Tuning an antibody Fv against an ArsR-type helix-turn-helix protein

The target is an HTH arsR-type domain-containing protein from Actinomycetes: MAARITTERITDHPDADAITLQGVLDALVDPVRRSIVRQLAKAPEDIACGTFDITVSRSTGTHHFKVLRQAGIIRQYYIGTSKMNTLRTDDLDQAFPGLLTAIVDAAARES

The starting Fv, with its heavy (H:) and light (L:) chains each numbered sequentially, is: VH: EVQLVQSGAEVKKPGASVKVSCKASGYFDPGDYFHWVRQAPGQGLEWIGYIDPQNGKTTYRRKFQGRVTMTADTSTSTVYMELSSLRSEDTAVYYCARVKKMLRRLIDQYWGQGTLVTVSS VL: DVQVTQSPSSLSASVGDRVTITCRSSQSVLDINGRTYLSWYLHKPGKAPQLLIYEVSKRASGVPDRFSGSGSGTDFTLTISSLQPEDFATYYCQQSLGGRWTFGQGTKVEIK

Predicted complex (target, then binder):
Amino acid sequence: MAARITTERITDHPDADAITLQGVLDALVDPVRRSIVRQLAKAPEDIACGTFDITVSRSTGTHHFKVLRQAGIIRQYYIGTSKMNTLRTDDLDQAFPGLLTAIVDAAARES
Amino acid sequence: EVQLVQSGAEVKKPGASVKVSCKASGYFDPGDYFHWVRQAPGQGLEWIGYIDPQNGKTTYRRKFQGRVTMTADTSTSTVYMELSSLRSEDTAVYYCARVKKMLRRLIDQYWGQGTLVTVSS
Amino acid sequence: DVQVTQSPSSLSASVGDRVTITCRSSQSVLDINGRTYLSWYLHKPGKAPQLLIYEVSKRASGVPDRFSGSGSGTDFTLTISSLQPEDFATYYCQQSLGGRWTFGQGTKVEIK
């Protein structure tokens, strides 16, 4: 029996039509947040908090996920006790075609 | 033209190990994942696992846990799969596959030419 | 582990025939974003596997439109609308939810 997926514990995801260019750009000025997004963009699966390849404290990581979530860049949900992260790719591509792809490609060159 | 080139065929005795290489030609993208798949004679395709070459993280099919080790050398754009404690049923063609995704969309998938590993007494 | 089961194991067909292959997963392969991680591959002896269909119904680059995929939940279908000589091969369904792959046992499509 598969673990239950629960989205109702997280209520501050903006609707797709409420996502703004300024909000997205503000969320992505930080190199740690660009790294999180790049890891999600390339991974074969959604990624649990705490398992990202980032070198920040747990409290700093929680802040970064909240910023990305409230900007509409990621969706978070639970599988059991694991807090999972996924990109809102279709919403972002509908709102800003090509933008996230360009940022992810550019971020690959920062490493 | 060919994106992935694998090492040549190997003949091994039971109990030995084999290490198959898979070299990516062209640009290296450390965000790509490399999967390994095998096909034994008369059998279907069997997934072994994958490696993220950027950080060395691996996921193995449970059947192979403890016998398989996947590694990567980003400086040579090469990934490796080592299978230990070989048995006759490990005789198979071993394939590597590079999976490129962007924003959860499949961009491209590339396969190596396959490496025959024969395990016989 | 998610299992996938194909039917039939083999079939005989002629050029021009419509061919249908089915795949059933032991559990849903749908993620939170509404994407279903079900793919179809073609495999010929001496060649690497070739991806035909991903996400149930999307054709991979260069794949002819005679190949189509459909399905939902746990039941999926590959259809070849008019079989061509180059289509005689073994076909595999594959699930990849959570990054872990499972292949079906294969369906061999042979010349009648």
């Amino acid at each position: 029996m598969a673990a239950r997926i629960t989205t109702e514990r997280i209520t501050d995801h903006p609707d797709a039509d409420a996502i703004t260019l300024q909000g997205v750009l503000d969320a992505l000025v930080d190199p740690v947040r660009r790294s999180i997004v790049r890891q999600l963009a390339k991974a074969p699966e959604d990624i649990a908090c705490g398992t990202f390849d980032i070198t920040v404290s747990r409290s700093t990581g929680t802040h970064h996920f909240k910023v990305l979530r409230q900007a509409g860049i990621i969706r978070q949900y639970y599988i059991g006790t694991s807090k999972m992260n996924t990109l809102r790719t279709d919403d972002l591509d509908q709102a800003f075609p090509g933008l996230l792809t360009a940022i992810v490609d550019a971020a690959a060159r920062e490493s | 033209e060919v994106q992935l080139v694998q090492s040549g065929a190997e003949v091994k005795k039971p109990g030995a190990s084999v290490k198959v290489s898979c070299k990516a030609s062209g640009y290296f993208d450390p965000g790509d994942y490399f999967h390994w798949v095998r096909q034994a004679p008369g059998q279907g395709l069997e997934w072994i696992g994958y490696i993220d070459p950027q950080n060395g993280k691996t996921t193995y099919r449970r059947k192979f846990q403890g016998r398989v080790t996947m590694t990567a050398d980003t400086s040579t754009s090469t990934v490796y799969m080592e299978l230990s404690s070989l048995r006759s049923e490990d005789t198979a063609v071993y394939y590597c596959a590079r999976v490129k995704k962007m924003l959860r969309r499949l961009i491209d998938q590339y396969w190596g030419q396959g490496t025959l590993v024969t395990v016989s007494s | 582990d998610v299992q996938v089961t194909q039917s039939p194991s083999s079939l005989s067909a002629s050029v021009g025939d419509r061919v249908t292959i089915t795949c059933r997963s032991s559990q849903s392969v749908l993620d939170i974003n509404g994407r279903t991680y079900l793919s179809w591959y073609l495999h010929k002896p001496g060649k690497a596997p070739q991806l035909l269909i991903y996400e149930v119904s999307k054709r991979a680059s260069g794949v002819p439109d005679r190949f189509s995929g459909s399905g939902s939940g746990t039941d999926f279908t590959l259809t070849i609308s008019s079989l061509q000589p180059e289509d005689f091969a073994t076909y595999y369904c594959q699930q990849s939810l959570g990054g872990r792959w499972t292949f079906g046992q294969g369906t061999k499509v042979e010349i009648k």

All statements about binding rest on computed assessments of predicted structures, with neither structures nor outcomes measured.

The first trial combines H:Tyr50→Glu and H:Arg104→Trp. Relative to the starting baseline, the pair seems to strongly disfavor predicted complex formation. In the baseline, H:Tyr50 rests against target Pro44 and hydrogen-bonds to Glu45, while H:Arg104 forms a salt bridge with target Asp46. The variant cannot be placed reliably, but adding an acid and removing a base probably suits this acidic loop poorly.

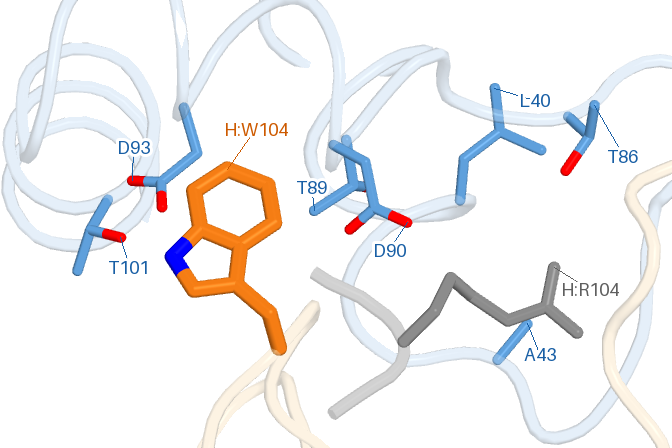
H:Arg104→Trp, superimposed near target Leu40, Ala43 and Thr86, with the old side chain gray, the new one orange and target residues blue. Each close-up shows one of several predicted models, with close polar atoms joined by dashes; only those that persist from model to model count as bonds in the text.

With H:Tyr33→Asn, the binder may well bind less avidly, according to the prediction. This CDR-H1 tyrosine lies against target Ala43 and Pro44. Asparagine is probably too small to cover the same surface, and no convincing binding orientation emerges.

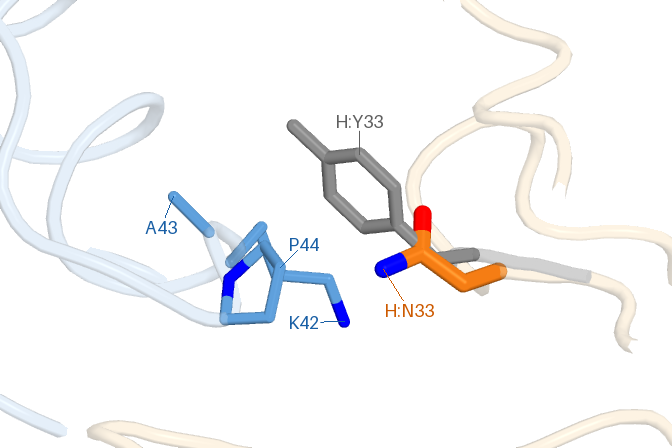
H:Tyr33→Asn beside target Lys42, Ala43 and Pro44.

For H:Met102→Val with L:Ile32→Ser, the predicted result is roughly neutral. In CDR-H3, valine touches target Thr101 where methionine touched Val104. In CDR-L1, serine trades packing against target Thr7, Tyr77 and Thr86 for a hydrogen bond to Asp46. Elsewhere, target Lys42 gains partners while Glu45 loses its bond to H:Tyr50, so gains and losses may cancel. Neither change is kept.

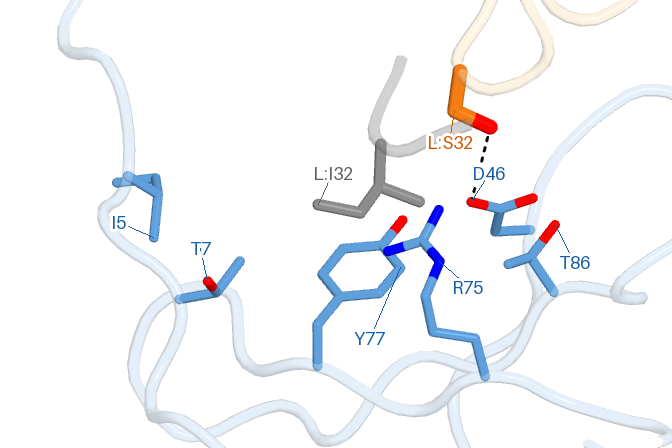
L:Ile32→Ser among target Thr7, Asp46, Tyr77 and Thr86.

The mutant carrying H:Tyr33→Arg and L:Asn33→Arg is expected to bind far less avidly than the baseline. It gives up both the ring beside target Pro44 and the amide that bonds to target Arg75 and Thr86. Repulsion between L:Arg33 and target Arg75 may contribute, although the variant's placement is too uncertain to tell.

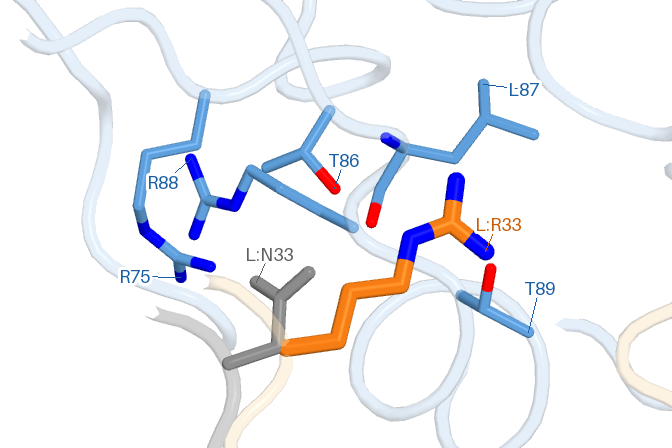
L:Asn33→Arg, superimposed near target Arg75, Thr86 and Arg88.

The variant with H:Tyr50→Ile and H:Met102→Lys roughly keeps its predicted affinity. Isoleucine loses the CDR-H2 tyrosine's contacts with target Pro44 and Glu45, while lysine lies along target Thr101 and pairs with Asp105. H:Asp52 also gains a salt bridge to target Lys42. Either H:Tyr50 matters little or the new contacts compensate. The baseline stays.

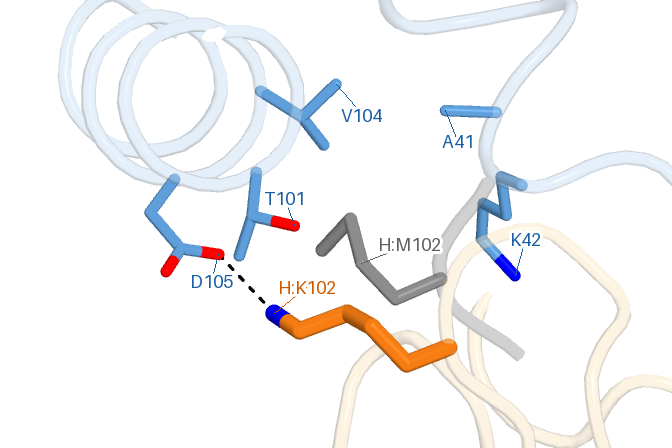
H:Met102→Lys near target Thr101, Val104 and Asp105.

For H:Tyr33→Trp with L:Gly98→Lys, the computed verdict is worse. L:Gly98, in CDR-L3, only grazes target Glu45, so a lysine there looks electrostatically reasonable. Added bulk at either site could interfere, but without a dependable model of the complex the cause remains open.

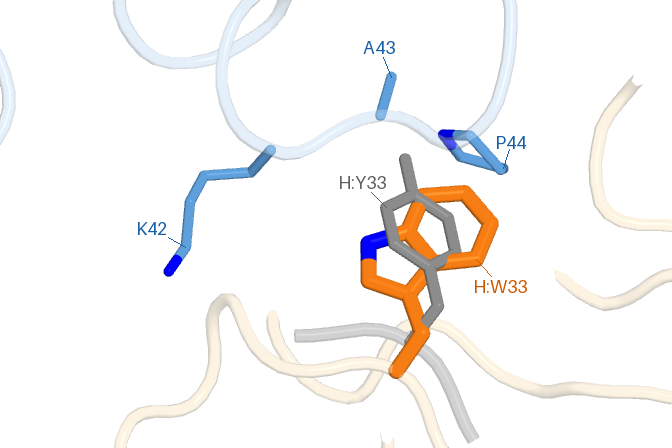
H:Tyr33→Trp beside target Lys42, Ala43 and Pro44.

Relative to the baseline, H:Tyr33→Gln seems to disfavor predicted complex formation. Glutamine reaches farther than asparagine, yet it too leaves the binder without a settled orientation. Together, these single changes suggest that an amide cannot replace the broad ring against target Ala43 and Pro44.

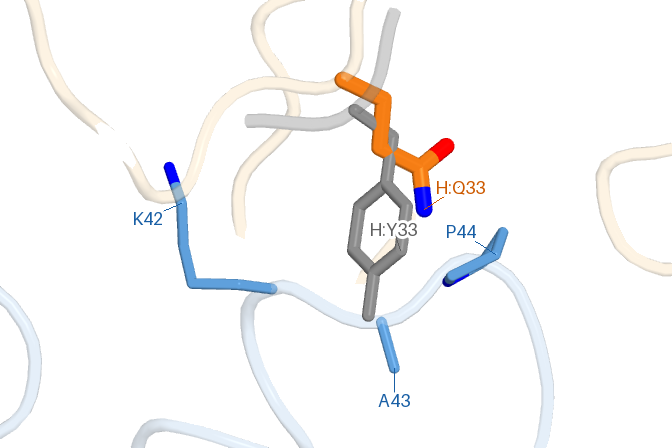
H:Tyr33→Gln beside target Lys42, Ala43 and Pro44.

With H:Gly31→Tyr, the modelled binder may well bind far more avidly. Glycine only brushes target Lys42, whereas tyrosine reaches a target helix and hydrogen-bonds to Asp105. Nearby contacts reorganize around Lys42, which gains hydrogen bonds with H:Pro30 and H:Tyr33 and a salt bridge with H:Asp52, while H:Tyr50 lets go of the target loop. The benefit probably reflects this reseating as well as the new side chain. The variant becomes the baseline.

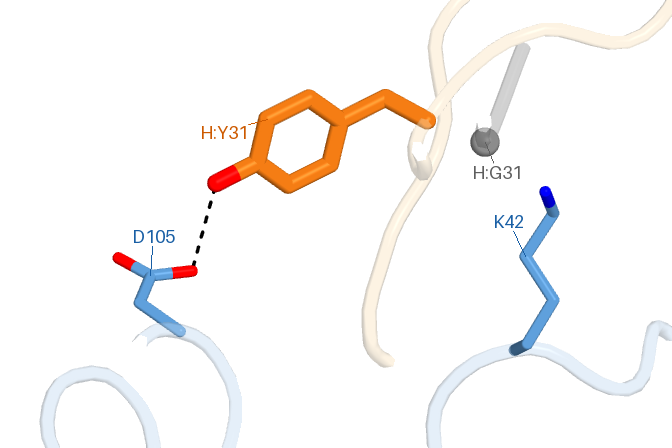
H:Gly31→Tyr, superimposed near target Lys42 and Asp105.

For H:Tyr33→Asp with H:Arg104→Ser, the predicted result is a large setback. In the new baseline, H:Tyr33 lies against target Lys42 and bonds to its backbone. H:Arg104 bonds to the backbone of target Ala43 and Glu45, covers Pro44 and pairs with Asp46. Short replacements probably cannot span these distances, and the variant has no reliable placement.

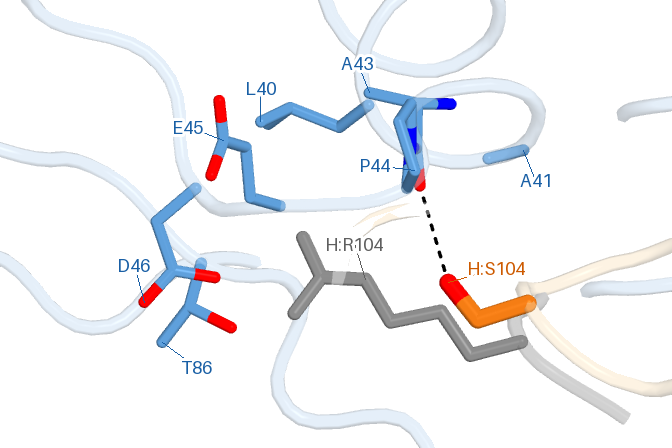
H:Arg104→Ser beside target Ala43, Pro44, Glu45 and Asp46.

The H:Arg105→Gly mutant is expected to bind far less avidly than the baseline. Salt bridges to Asp90 and Asp93 on a target helix disappear, and neighboring H:Arg104 loses its backbone bonds and its contact with target Pro44. This single change suggests that H:Arg105 both complements an acidic patch and steadies CDR-H3, which glycine would make more flexible.

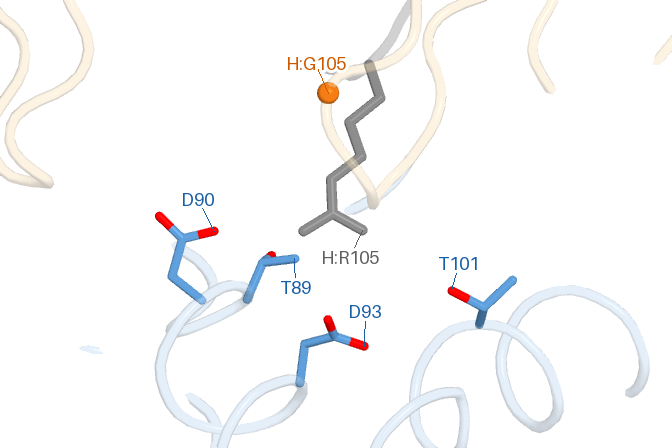
H:Arg105→Gly near target Thr89, Asp90 and Asp93.

The variant with H:Asp32→Trp and H:Arg104→Val loses much of its predicted affinity. H:Asp32 only skims target Lys42, but tryptophan may crowd that spot, and valine offers neither the charge nor the hydrogen bonds of arginine. No trustworthy complex emerges. Replacing H:Arg104 has again fared badly, though always alongside another change.

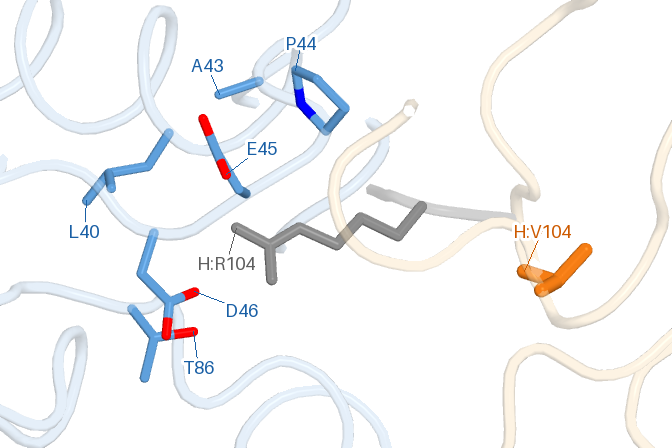
H:Arg104→Val, superimposed near target Pro44, Glu45 and Asp46.

For H:Pro30→Asp with H:Tyr31→Ile, the computed verdict is little difference. Isoleucine loses the hydrogen bond to target Asp105. Aspartate gives up proline's contact with target Ala108, but keeps the backbone bond to Lys42 and adds a salt bridge to Arg38. That charge pair may offset the missing tyrosine. The baseline is retained.

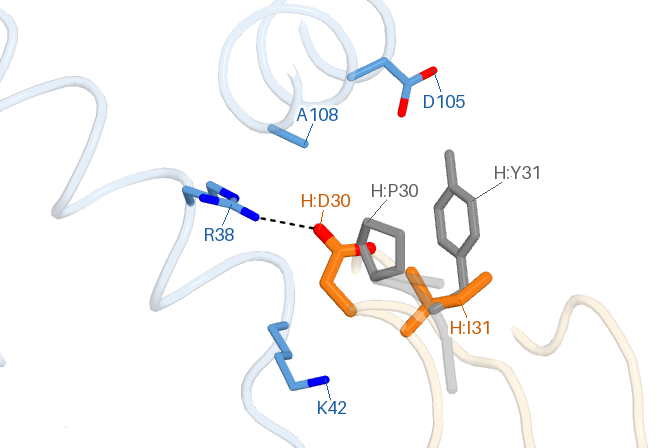
H:Pro30→Asp and H:Tyr31→Ile near target Arg38, Lys42, Asp105 and Ala108.

Relative to the baseline, H:Asp52→Ser with H:Met102→Trp seems to strongly disfavor predicted complex formation. Serine loses the salt bridge to target Lys42, while tryptophan keeps the contact with Val104 and also presses against Lys42. H:Pro30 and H:Tyr33 both release that lysine. New salt bridges from H:Asp29 and H:Lys57 apparently cannot make up for this disruption, which either change might cause.

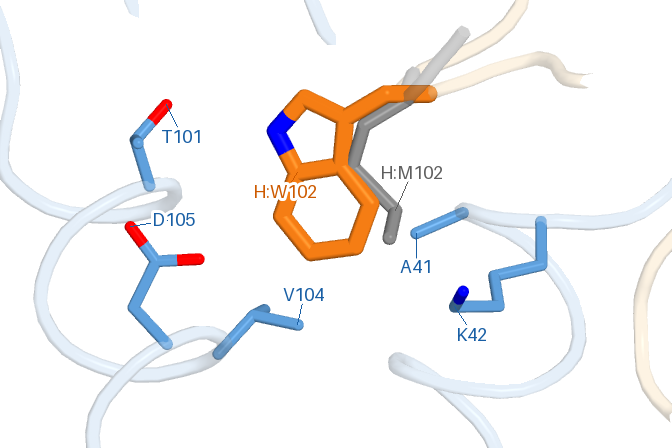
H:Met102→Trp near target Lys42, Thr101 and Val104.

With H:Tyr33→Trp and H:Gln54→Glu, the modelled binder may well bind more avidly. Glutamine hardly reaches target Lys42, whereas glutamate forms salt bridges with both Arg38 and Lys42. Tryptophan covers target Lys42 and Pro44 but lacks tyrosine's backbone bond, and L:Arg35 loses its pairing with target Asp90. Better charge matching is a plausible explanation, though the trial does not isolate it. Both changes enter the baseline.

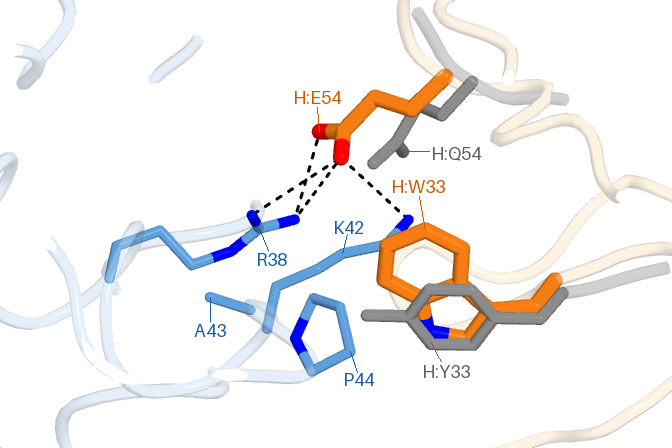
H:Tyr33→Trp and H:Gln54→Glu near target Arg38, Lys42 and Pro44.

For H:Trp33→Tyr with L:Leu30→Lys, the predicted result is an improvement. Tyrosine restores the hydrogen bond to the backbone of target Lys42 and still lies against that residue. Neither leucine nor lysine at L:30 makes a lasting target contact, so the contacts point toward tyrosine, but an indirect effect of lysine cannot be excluded. Both changes are carried forward.

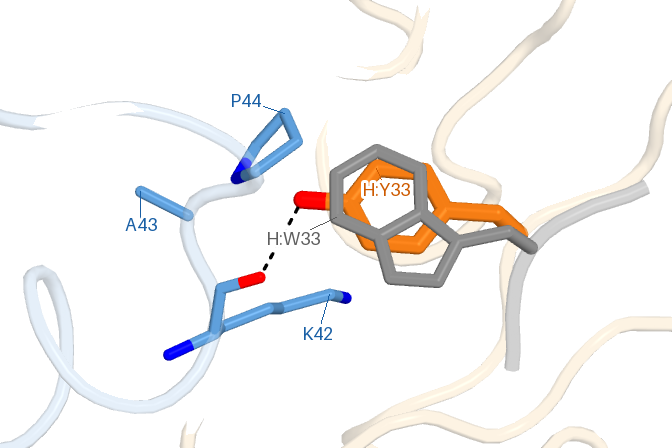
H:Trp33→Tyr beside target Lys42, Ala43 and Pro44.

The H:Tyr31→Arg mutant is expected to bind less avidly than the baseline. By now the tyrosine nestles among target Arg38, Ala41, Lys42, Val104 and Ala108, hydrogen-bonding to Arg38 and the Val104 backbone. Arginine exchanges all this for a salt bridge to Asp105, and H:Leu103 loses its backbone bond to target Ala41. A charge pair seems a poor substitute for a ring that fills this hollow.

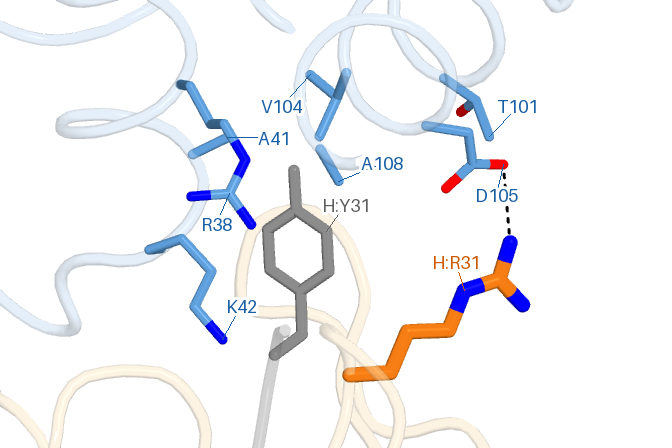
H:Tyr31→Arg among target Arg38, Ala41, Val104, Asp105 and Ala108.

The best design in the series carries H:Gly31→Tyr, H:Gln54→Glu and L:Leu30→Lys. Its interface is confidently modelled, and its predicted binding is far better than that of the start.

Its sequence is: VH: EVQLVQSGAEVKKPGASVKVSCKASGYFDPYDYFHWVRQAPGQGLEWIGYIDPENGKTTYRRKFQGRVTMTADTSTSTVYMELSSLRSEDTAVYYCARVKKMLRRLIDQYWGQGTLVTVSS VL: DVQVTQSPSSLSASVGDRVTITCRSSQSVKDINGRTYLSWYLHKPGKAPQLLIYEVSKRASGVPDRFSGSGSGTDFTLTISSLQPEDFATYYCQQSLGGRWTFGQGTKVEIK

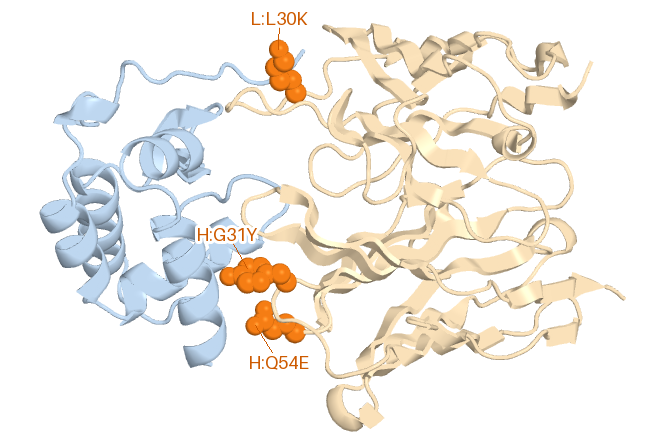
The final complex, with the target pale blue, the binder pale orange and side chains that differ from the start as orange spheres.

The predictions favor a binder that surrounds target Arg38 and Lys42 with rings and acids: tyrosine at H:31 in the hollow toward Val104 and Ala108, tyrosine at H:33 against Lys42, and carboxylates at H:52 and H:54. In CDR-H3 they favor long basic side chains, with H:Arg104 along the target loop ending at Asp46 and H:Arg105 facing Asp90 and Asp93. H:Leu103 supplies nonpolar contact with target Ala41, Thr89 and Leu100, although no trial varies it, and L:Ile32 and L:Asn33 meet the target strand at Thr86.

Positions H:50, H:102 and L:32 appear to tolerate some substitutions, judging from paired changes. The predictions disfavor amides at H:33, arginine at H:31 and glycine at H:105, along with combinations that remove H:Arg104 or loosen the hold on target Lys42.